# Fitting a minibinder to a BON domain-containing protein

The surface this binder covers, on a bacterial BON domain-containing protein, runs along a helix, across a short helical turn and onto neighboring strands. It mixes aromatic, aliphatic and charged side chains with exposed backbone. The binder is a helical miniprotein of 88 residues.

Target sequence: MSDEFSRYETNRRVKQILVSRNVDMTKINYSCVNKTIHFYGSLSKLSQEDLSLPNIEALVSELMNLPHVSNIQFDLDNWFISAEPGDVSITRVGGKSIDKHQGKKDQSE

Starting binder sequence: SEEEILRPFRRLRILRAKALLAEAIEKGSPRALVAALAQLANAVDTPEDFERVDDLASAARASKSPGELRRTADLMREQLERVERKEQ

A model of the two together, with the target as the first chain:
């Protein structure tokens, strides 16, 4: 399978995942280069309801399971997302998520 | 169907690509041209069209002169016209 076909297939599967989860495709942008998916813009639902943390976690998990993807980078306006195997961190920009991280690292030392 | 759901978003991405292309030409902006090509890449449905758009995006990122940028923008306009005919 050529690299060009793989980028096309990856791009198409990302689109299917976003649509199936009711993401507003007019607000989010993505590109697939060197087996990395880069997201930018805003991650929002069409339904006027905000995406919940579980919704975003499920979306990120599905993206991380794509067979042609080695890395996912998020540069979103409304969310800070760090996605690594076994460690997904999701924080709303300007929101309360900073409080969720304040105690855990200290105890694990 | 998936096609019926995606057609309105594909059309919106084409409109956005046209607006960003116009901005890229007016301002001589490589960043606007790359943004325009990213919108178009997400609007095309075949491997052949995707490859053409992807190659143009690479050329836009590598552009070192207004002449190179203008040539890439002209090629993008041709690709947009081709894609728009398919949407009729």
């Amino acid at each position: 399978m050529s690299d060009e076909f793989s980028r096309y297939e990856t791009n198409r599967r990302v689109k299917q995942i976003l649509v199936s989860r009711n993401v507003d495709m007019t607000k989010i942008n993505y590109s697939c280069v060197n087996k990395t998916i880069h997201f930018y813009g805003s991650l929002s639902k069409l339904s006027q309801e905000d995406l919940s943390l579980p919704n975003i976690e499920a979306l990120v998990s599905e993206l991380m399971n794509l067979p042609h993807v080695s890395n996912i980078q998020f540069d979103l306006d409304n969310w800070f997302i760090s996605a690594e195997p076994g460690d997904v961190s999701i924080t709303r920009v300007g929101g309360k998520s900073i409080d969720k991280h304040q105690g855990k690292k200290d105890q694990s030392e | 169907s998936e096609e019926e759901i995606l057609r309105p978003f594909r059309r919106l991405r084409i409109l956005r690509a046209k607006a960003l292309l116009a901005e890229a030409i007016e301002k001589g902006s490589p960043r606007a041209l790359v943004a325009a090509l990213a919108q178009l890449a997400n609007a095309v449905d075949t491997p052949e069209d995707f490859e053409r758009v992807d190659d143009l995006a690479s050329a836009a990122r590598a552009s070192k002169s207004p002449g190179e940028l203008r040539r890439t923008a002209d090629l993008m306009r041709e690709q947009l016209e081709r894609v728009e005919r398919k949407e009729q």

All structures and binding effects described here are computed, and none has been measured. Each trial makes substitutions in the reference, meaning the best binder so far. Substituted residues always belong to the binder.

## Helix 1 and the target's strands

Trial 1. What happens with Ile5 to Val, Leu6 to Ile, Arg16 to Asn and Glu51 to Leu together? Ile5 grazes target Val19, and Leu6 rests on target Lys15 and Val19. Arg16 hydrogen-bonds to the backbone of target Thr26, while Glu51 lies near target Glu4.

Prediction: The variant is less likely to bind, by the model, and the starting design remains the reference. No reliable bound arrangement emerges. Asparagine may be too short to replace Arg16, but no single substitution can be blamed.

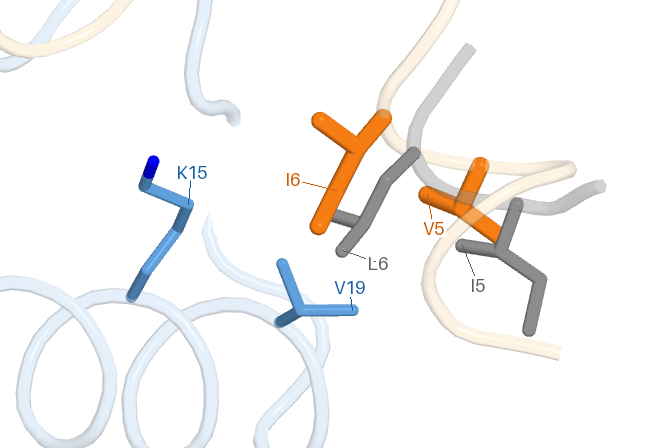
Leu6 to Ile and Ile5 to Val, with old side chains in gray, new ones in orange, and target Lys15 and Val19 in blue. Throughout, dashed lines are the polar contacts of just the one model drawn; only those that persist from model to model count as bonds in the text.

Trial 2. What about Leu6 to Tyr alone, putting a ring where leucine meets target Lys15 and Val19?

Prediction: This is expected to hurt, so Leu6 stays. The binder cannot be placed with confidence, leaving no contacts to explain why.

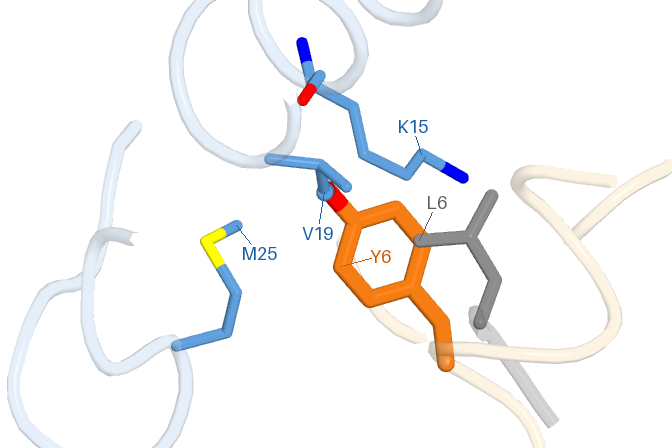
Leu6 to Tyr beside target Lys15, Val19 and Met25.

Trial 3. Ala35, on helix 2, makes no lasting contact with the target. What does Ala35 to Arg do?

Prediction: It is expected to enhance affinity greatly, and the variant becomes the reference. Arg35 lies against target Tyr40. Arginine's long chain and flat, charged tip suit an aromatic ring, so the likely benefit is reaching a surface that alanine cannot.

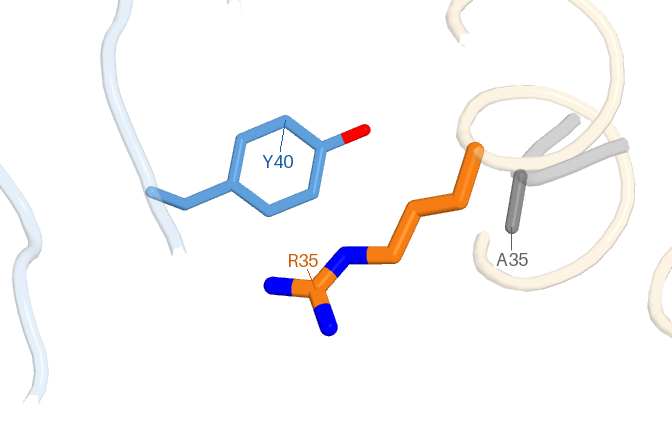
Ala35 to Arg with target Tyr40.

Trial 4. On helix 1, Phe9 touches target Met25, Thr26 and Leu46. How does Phe9 to Val fare?

Prediction: Predicted binding is much improved, and Val9 joins the reference. Of those partners, valine keeps only Met25, so added contact is not the explanation. Perhaps the ring crowds this spot and a compact hydrophobic group lets the helix sit more comfortably.

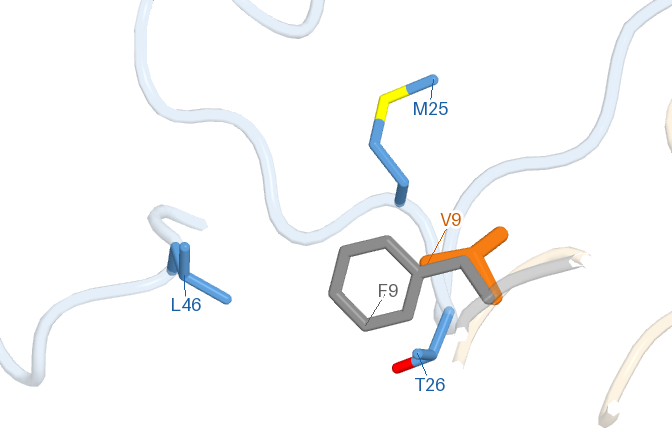
Phe9 to Val near target Met25, Thr26 and Leu46.

Trial 5. Arg16 donates a hydrogen bond to the backbone of target Thr26. Does Arg16 to Lys make a difference?

Prediction: Predicted binding is essentially unchanged, and Arg16 stays. Lysine makes the same bond, suggesting that either long, positive donor serves in this arrangement. Nearby, target Asn29 trades its hydrogen bond with binder Gln39 for bonds with binder Asn42 and the backbone of Ala38.

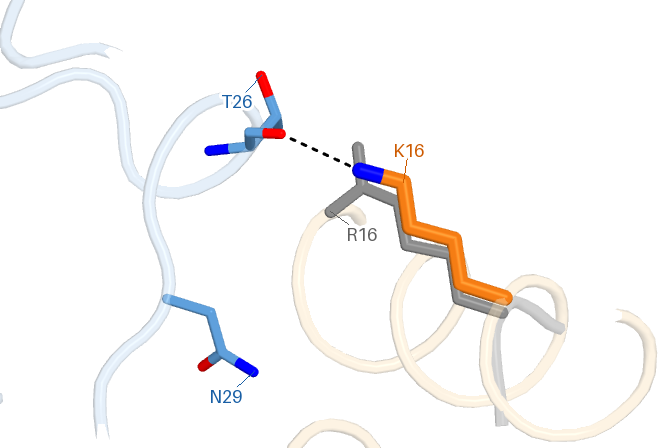
Arg16 to Lys with target Thr26 and Asn29.

Trial 6. Arg35 leans on target Tyr40. What if Arg35 to Ala restores the original residue, now that Val9 is present?

Prediction: The reversal is computed to be about neutral, and the reference keeps Arg35. The Tyr40 contact disappears at little apparent cost. A substitution that matters greatly in one design can thus be dispensable in the next, here possibly because Val9 lets the binder settle without it.

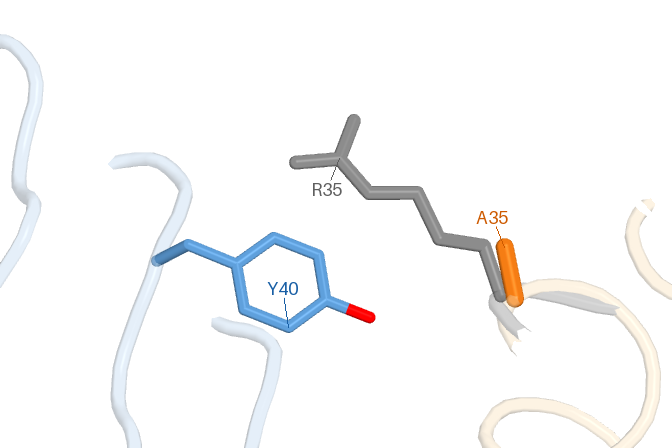
Arg35 to Ala beside target Tyr40.

## Helices 1 and 3 and the interface loop

Trial 7. Pro47, at the start of helix 3, sits against target Tyr8. What comes of Pro47 to Tyr?

Prediction: The variant is about as likely to bind, by the model, and is not kept. Tyrosine covers target Phe5 as well as Tyr8, and binder Asp45 gains a salt bridge to target Lys15. However, binder Asp55 loses its bridge to target Arg7, and binder Asp54 nears the similarly charged target Glu4. These changes may cancel.

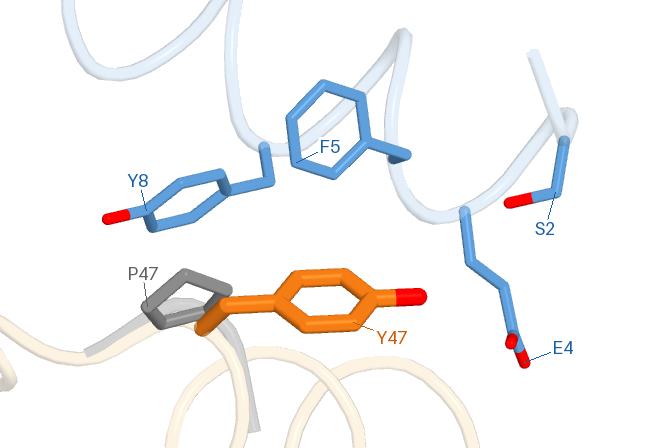
Pro47 to Tyr among target Ser2, Glu4, Phe5 and Tyr8.

Trial 8. How do Leu6 to Tyr, Arg13 to Phe, Ile14 to Arg and Pro47 to Leu fare together? Leu6 touches target Lys15, and Pro47 touches target Tyr8. Arg13 hydrogen-bonds to target Asn29 and the backbone of Met25 and Ile28, while Ile14 has no consistent partner.

Prediction: The combination is expected to help, and all four substitutions enter the reference. The binder shifts on the target. Tyr6 spans target Lys15, Gln16 and Val19, Phe13 meets target Met25 and Tyr30, and Leu47 covers target Phe5 and Tyr8. Arg14 makes no steady contact. Binder Arg16 picks up the backbone of target Met25, while binder Arg35, Asp55 and Arg61 let go of target Tyr40, Arg7 and Val33, respectively.

Broader hydrophobic packing plausibly outweighs the losses, though the credit belongs to the set. Tyr6, unfavorable alone in trial 2, is at least accommodated here.

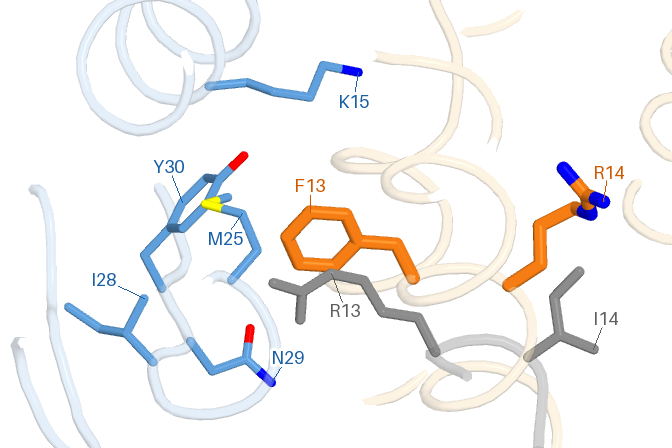
Arg13 to Phe and Ile14 to Arg with target Lys15, Met25, Ile28, Asn29 and Tyr30.

Trial 9. What follows from Arg16 to His, Asp45 to Asn, Thr46 to Val and Asp54 to His? Arg16 now bonds to the target backbone at Met25, Thr26 and Ile28. In the loop, Asp45 pairs with target Lys15 and Thr46 brushes target Tyr8. Asp54 forms a salt bridge with target Arg7.

Prediction: Predicted binding is sharply reduced, and the set is dropped. The model finds no convincing placement. Histidine probably cannot reproduce arginine's backbone bonds, and the charges behind both salt bridges are gone, but these effects cannot be separated.

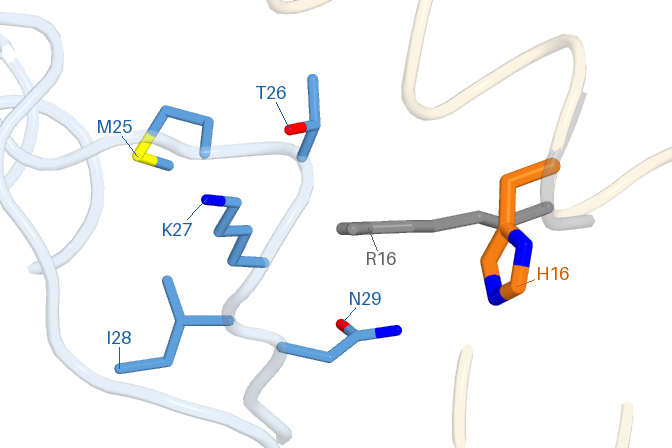
Arg16 to His, with the variant overlaid on the reference's pose, near target Met25, Thr26, Lys27, Ile28 and Asn29.

Trial 10. Phe50 nestles against Arg7, Tyr8 and Asn11 on the target's helix. What is the effect of Phe50 to Ile?

Prediction: It is computed to be strongly unfavorable, so Phe50 stays. Isoleucine reaches only Tyr8, and hydrogen bonds from binder Gln39 to target Tyr40 and binder Asn42 to target Asn11 disappear. The broad ring seems both to fill this site and to steady neighboring contacts.

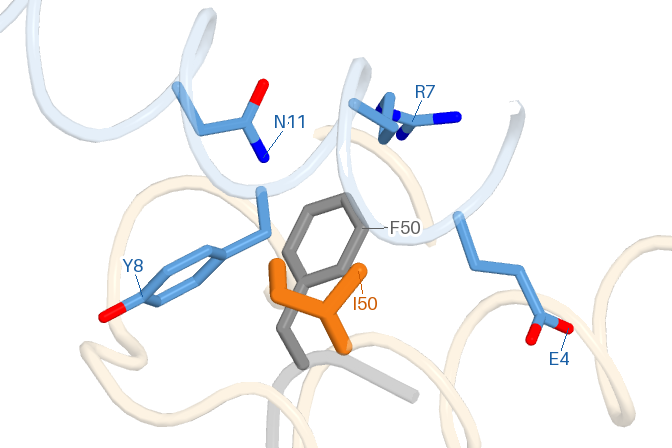
Phe50 to Ile against target Glu4, Arg7, Tyr8 and Asn11.

Trial 11. What do Ile5 to Leu, Phe13 to Leu, Asp45 to Asn and Asp55 to Asn do as a group? Ile5 skims target Val19, Phe13 contacts target Met25 and Tyr30, Asp45 bridges to target Lys15, and Asp55 lies near target Glu4.

Prediction: They are expected to reduce affinity substantially, and none is kept. Leu13 holds Met25 but loses Tyr30. Asn45 keeps a backbone bond to target Tyr8 but has no salt bridge, and binder Tyr6 and Val9 also leave Lys15. Weaker coverage of Tyr30 and Lys15 may be responsible, despite some new contacts elsewhere.

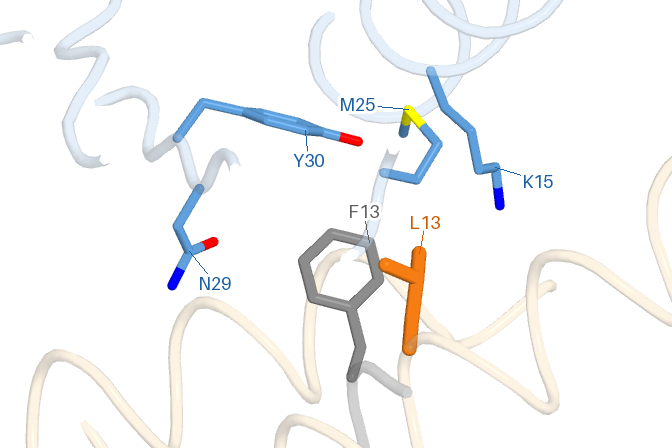
Phe13 to Leu with target Lys15, Met25, Asn29 and Tyr30.

Trial 12. Glu51 touches target Glu4, bringing negative charges together. How does Glu51 to Trp compare?

Prediction: Little change in affinity is expected, and Glu51 remains. Tryptophan lies against Glu4 without the repulsion, which suggests that the charge pairing costs little, perhaps because water screens it.

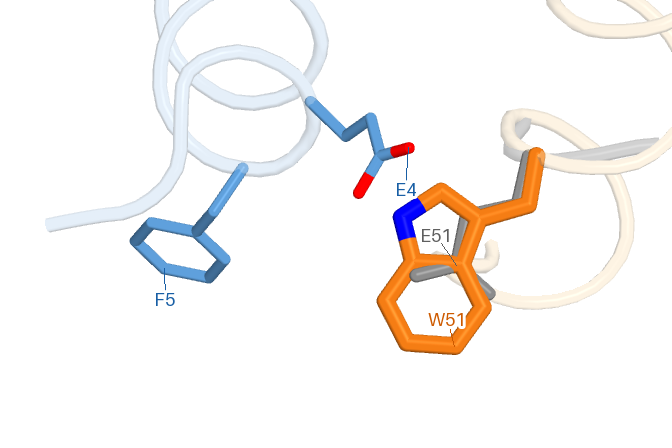
Glu51 to Trp near target Glu4 and Phe5.

Trial 13. What about Phe50 to Met, placing a flexible chain where the ring meets target Arg7, Tyr8 and Asn11?

Prediction: Predicted binding is reduced, and Phe50 is retained. Methionine touches the same residues, yet binder Asn42 loses its bond to target Asn11 and binder Asp45 its bridge to target Lys15. Better reach may explain why it costs less than isoleucine, while a rigid, flat ring still seems to fit best.

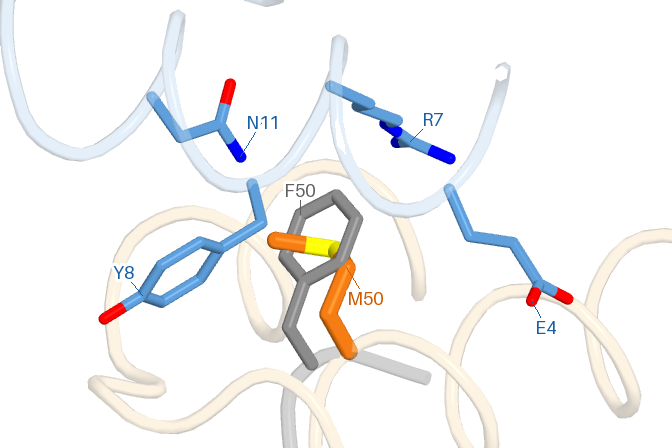
Phe50 to Met beside target Glu4, Arg7, Tyr8 and Asn11.

## Helices 2 and 3 along the target's helix

Trial 14. Ala43, on helix 2, makes only glancing contact with target Lys15. What does Ala43 to Leu bring?

Prediction: The variant is far less likely to bind, by the model, and is set aside. Leucine still only grazes Lys15. Binder Asn42 gains a bond to target Asn29, while binder Gln39 loses one to target Tyr40. These contacts do not explain so large an effect, though the added bulk might disturb the binder's own packing.

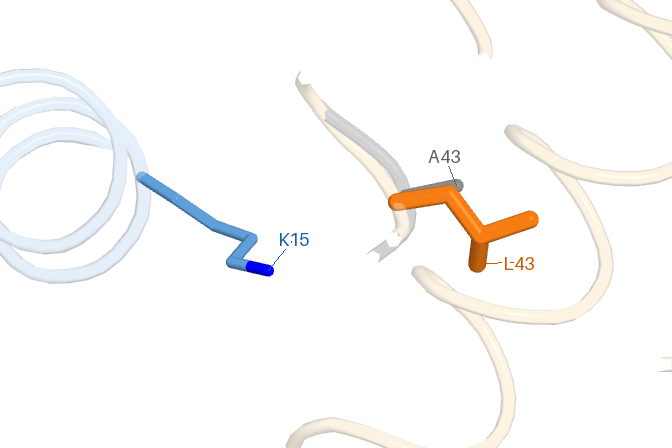
Ala43 to Leu next to target Lys15.

Trial 15. What is the result of Phe13 to Gln, Thr46 to Asp, Phe50 to Ile and Glu51 to Ala? Phe13 rests on target Met25 and Tyr30, and Phe50 on target Arg7, Tyr8 and Asn11. Thr46 brushes target Tyr8, and Glu51 touches target Glu4.

Prediction: Together they are expected to hurt badly, and the reference stands. No dependable complex is modelled. Ile50 is strongly unfavorable alone and could be enough, so this says little about the other substitutions.

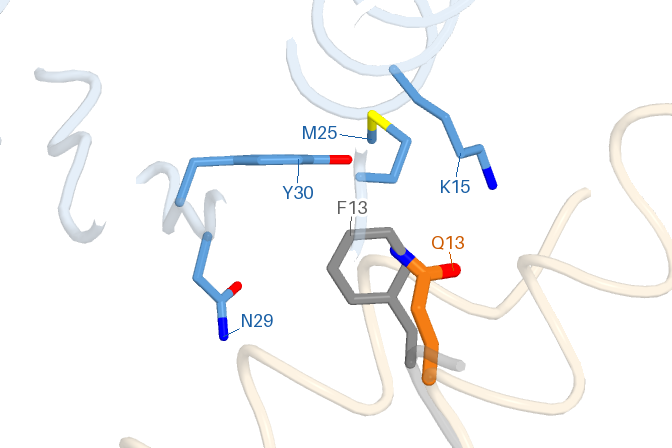
Phe13 to Gln, with the variant overlaid on the reference's pose, near target Lys15, Met25, Asn29 and Tyr30.

Trial 16. Asp54 pairs with target Arg7 but also sits near target Glu4. Where does Asp54 to Leu leave the design?

Prediction: Predicted binding is about the same, so Asp54 stays. Leucine lies against target Arg7 and Val33, while binder Asp45 loses its bridge to target Lys15. New packing and relief from repulsion may offset the lost charge pairs.

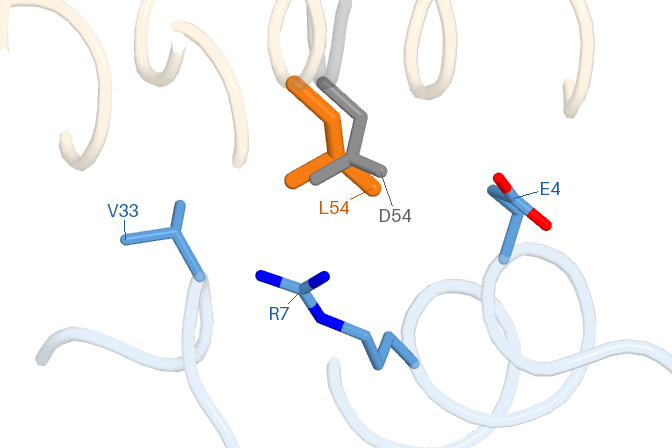
Asp54 to Leu with target Glu4, Arg7 and Val33.

Trial 17. Leu47 covers target Phe5 and Tyr8. Does Leu47 to Phe change anything?

Prediction: The substitution is computed to be roughly neutral, and Leu47 remains. Phenylalanine keeps both partners and adds target Glu4. Since tyrosine also ties with proline in trial 7, this position appears tolerant, with no particular reward for an aromatic ring.

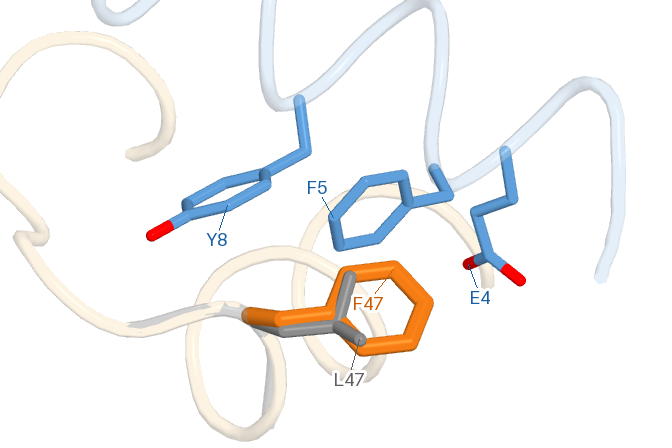
Leu47 to Phe beside target Glu4, Phe5 and Tyr8.

Trial 18. Asn42 links the target's helix and strand, hydrogen-bonding to Asn11 and the backbone of Tyr30. It also rests against Tyr30, and its own backbone bonds to target Lys15. What happens with Asn42 to Asp?

Prediction: A large drop in affinity is expected, and Asn42 stays. Aspartate keeps the other contacts but loses the Tyr30 backbone bond, probably because it lacks asparagine's amide donor. Binder Gln39, Asp45 and Phe50 also lose their respective links to target Tyr40, Lys15 and Asn11.

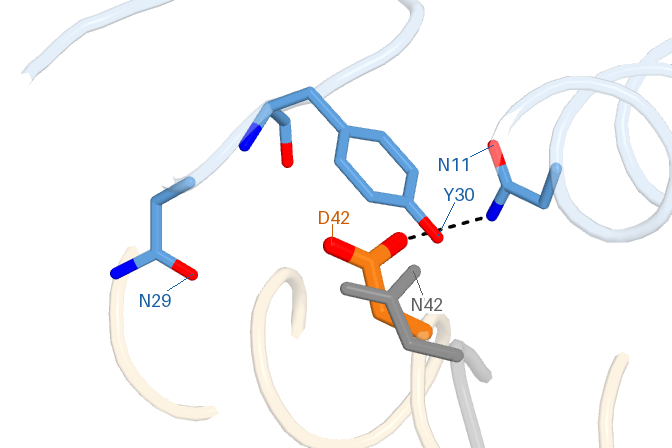
Asn42 to Asp with target Asn11, Asn29 and Tyr30.

Trial 19. And Asn42 to Gln, which lengthens by one carbon the side chain that bridges target Asn11 and Tyr30?

Prediction: This is computed to be highly unfavorable and is not adopted. Glutamine keeps the Tyr30 backbone bond but misses Asn11. Binder Phe50 also leaves Asn11, and binder Gln39 loses its bond to target Tyr40. The site appears to need both asparagine's chemistry and its length.

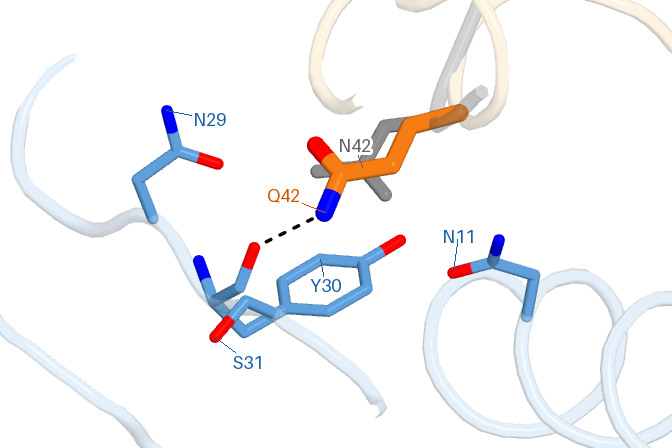
Asn42 to Gln among target Asn11, Asn29, Tyr30 and Ser31.

## The whole interface

The best design is the reference from trial 8, carrying Leu6 to Tyr, Phe9 to Val, Arg13 to Phe, Ile14 to Arg, Ala35 to Arg and Pro47 to Leu. Its interface is modelled with confidence, and predicted binding is much improved over the start.

Final binder sequence: SEEEIYRPVRRLFRLRAKALLAEAIEKGSPRALVRALAQLANAVDTLEDFERVDDLASAARASKSPGELRRTADLMREQLERVERKEQ

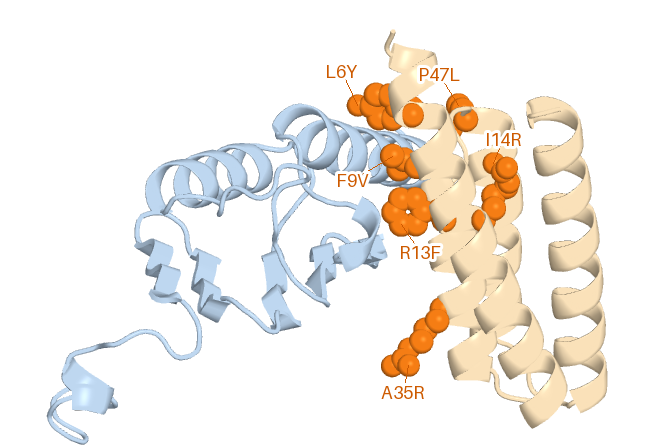
The final complex, with the target in pale blue, the binder in pale orange and side chains that differ from the start as orange spheres.

The predictions favor a binder built around Asn42 and Phe50. Position 42 calls for a short amide joining target Asn11 to the backbone of Tyr30, and position 50 for a flat ring across target Arg7, Tyr8 and Asn11. On helix 1, they favor a compact hydrophobic residue at position 9 against target Met25, and appear to suit a long hydrogen-bond donor at 16 facing the backbone around target Thr26. Binder Tyr6 and Phe13 extend the packing, though their support comes only from combined substitutions.

Binder positions 47, 51 and 54 accept the replacements tried without clear gain, and the value of Arg35 depends on context. The predictions argue against a bulky ring at 9, leucine in place of the small Ala43, a nonaromatic residue at 50, and altering the charge or length of Asn42.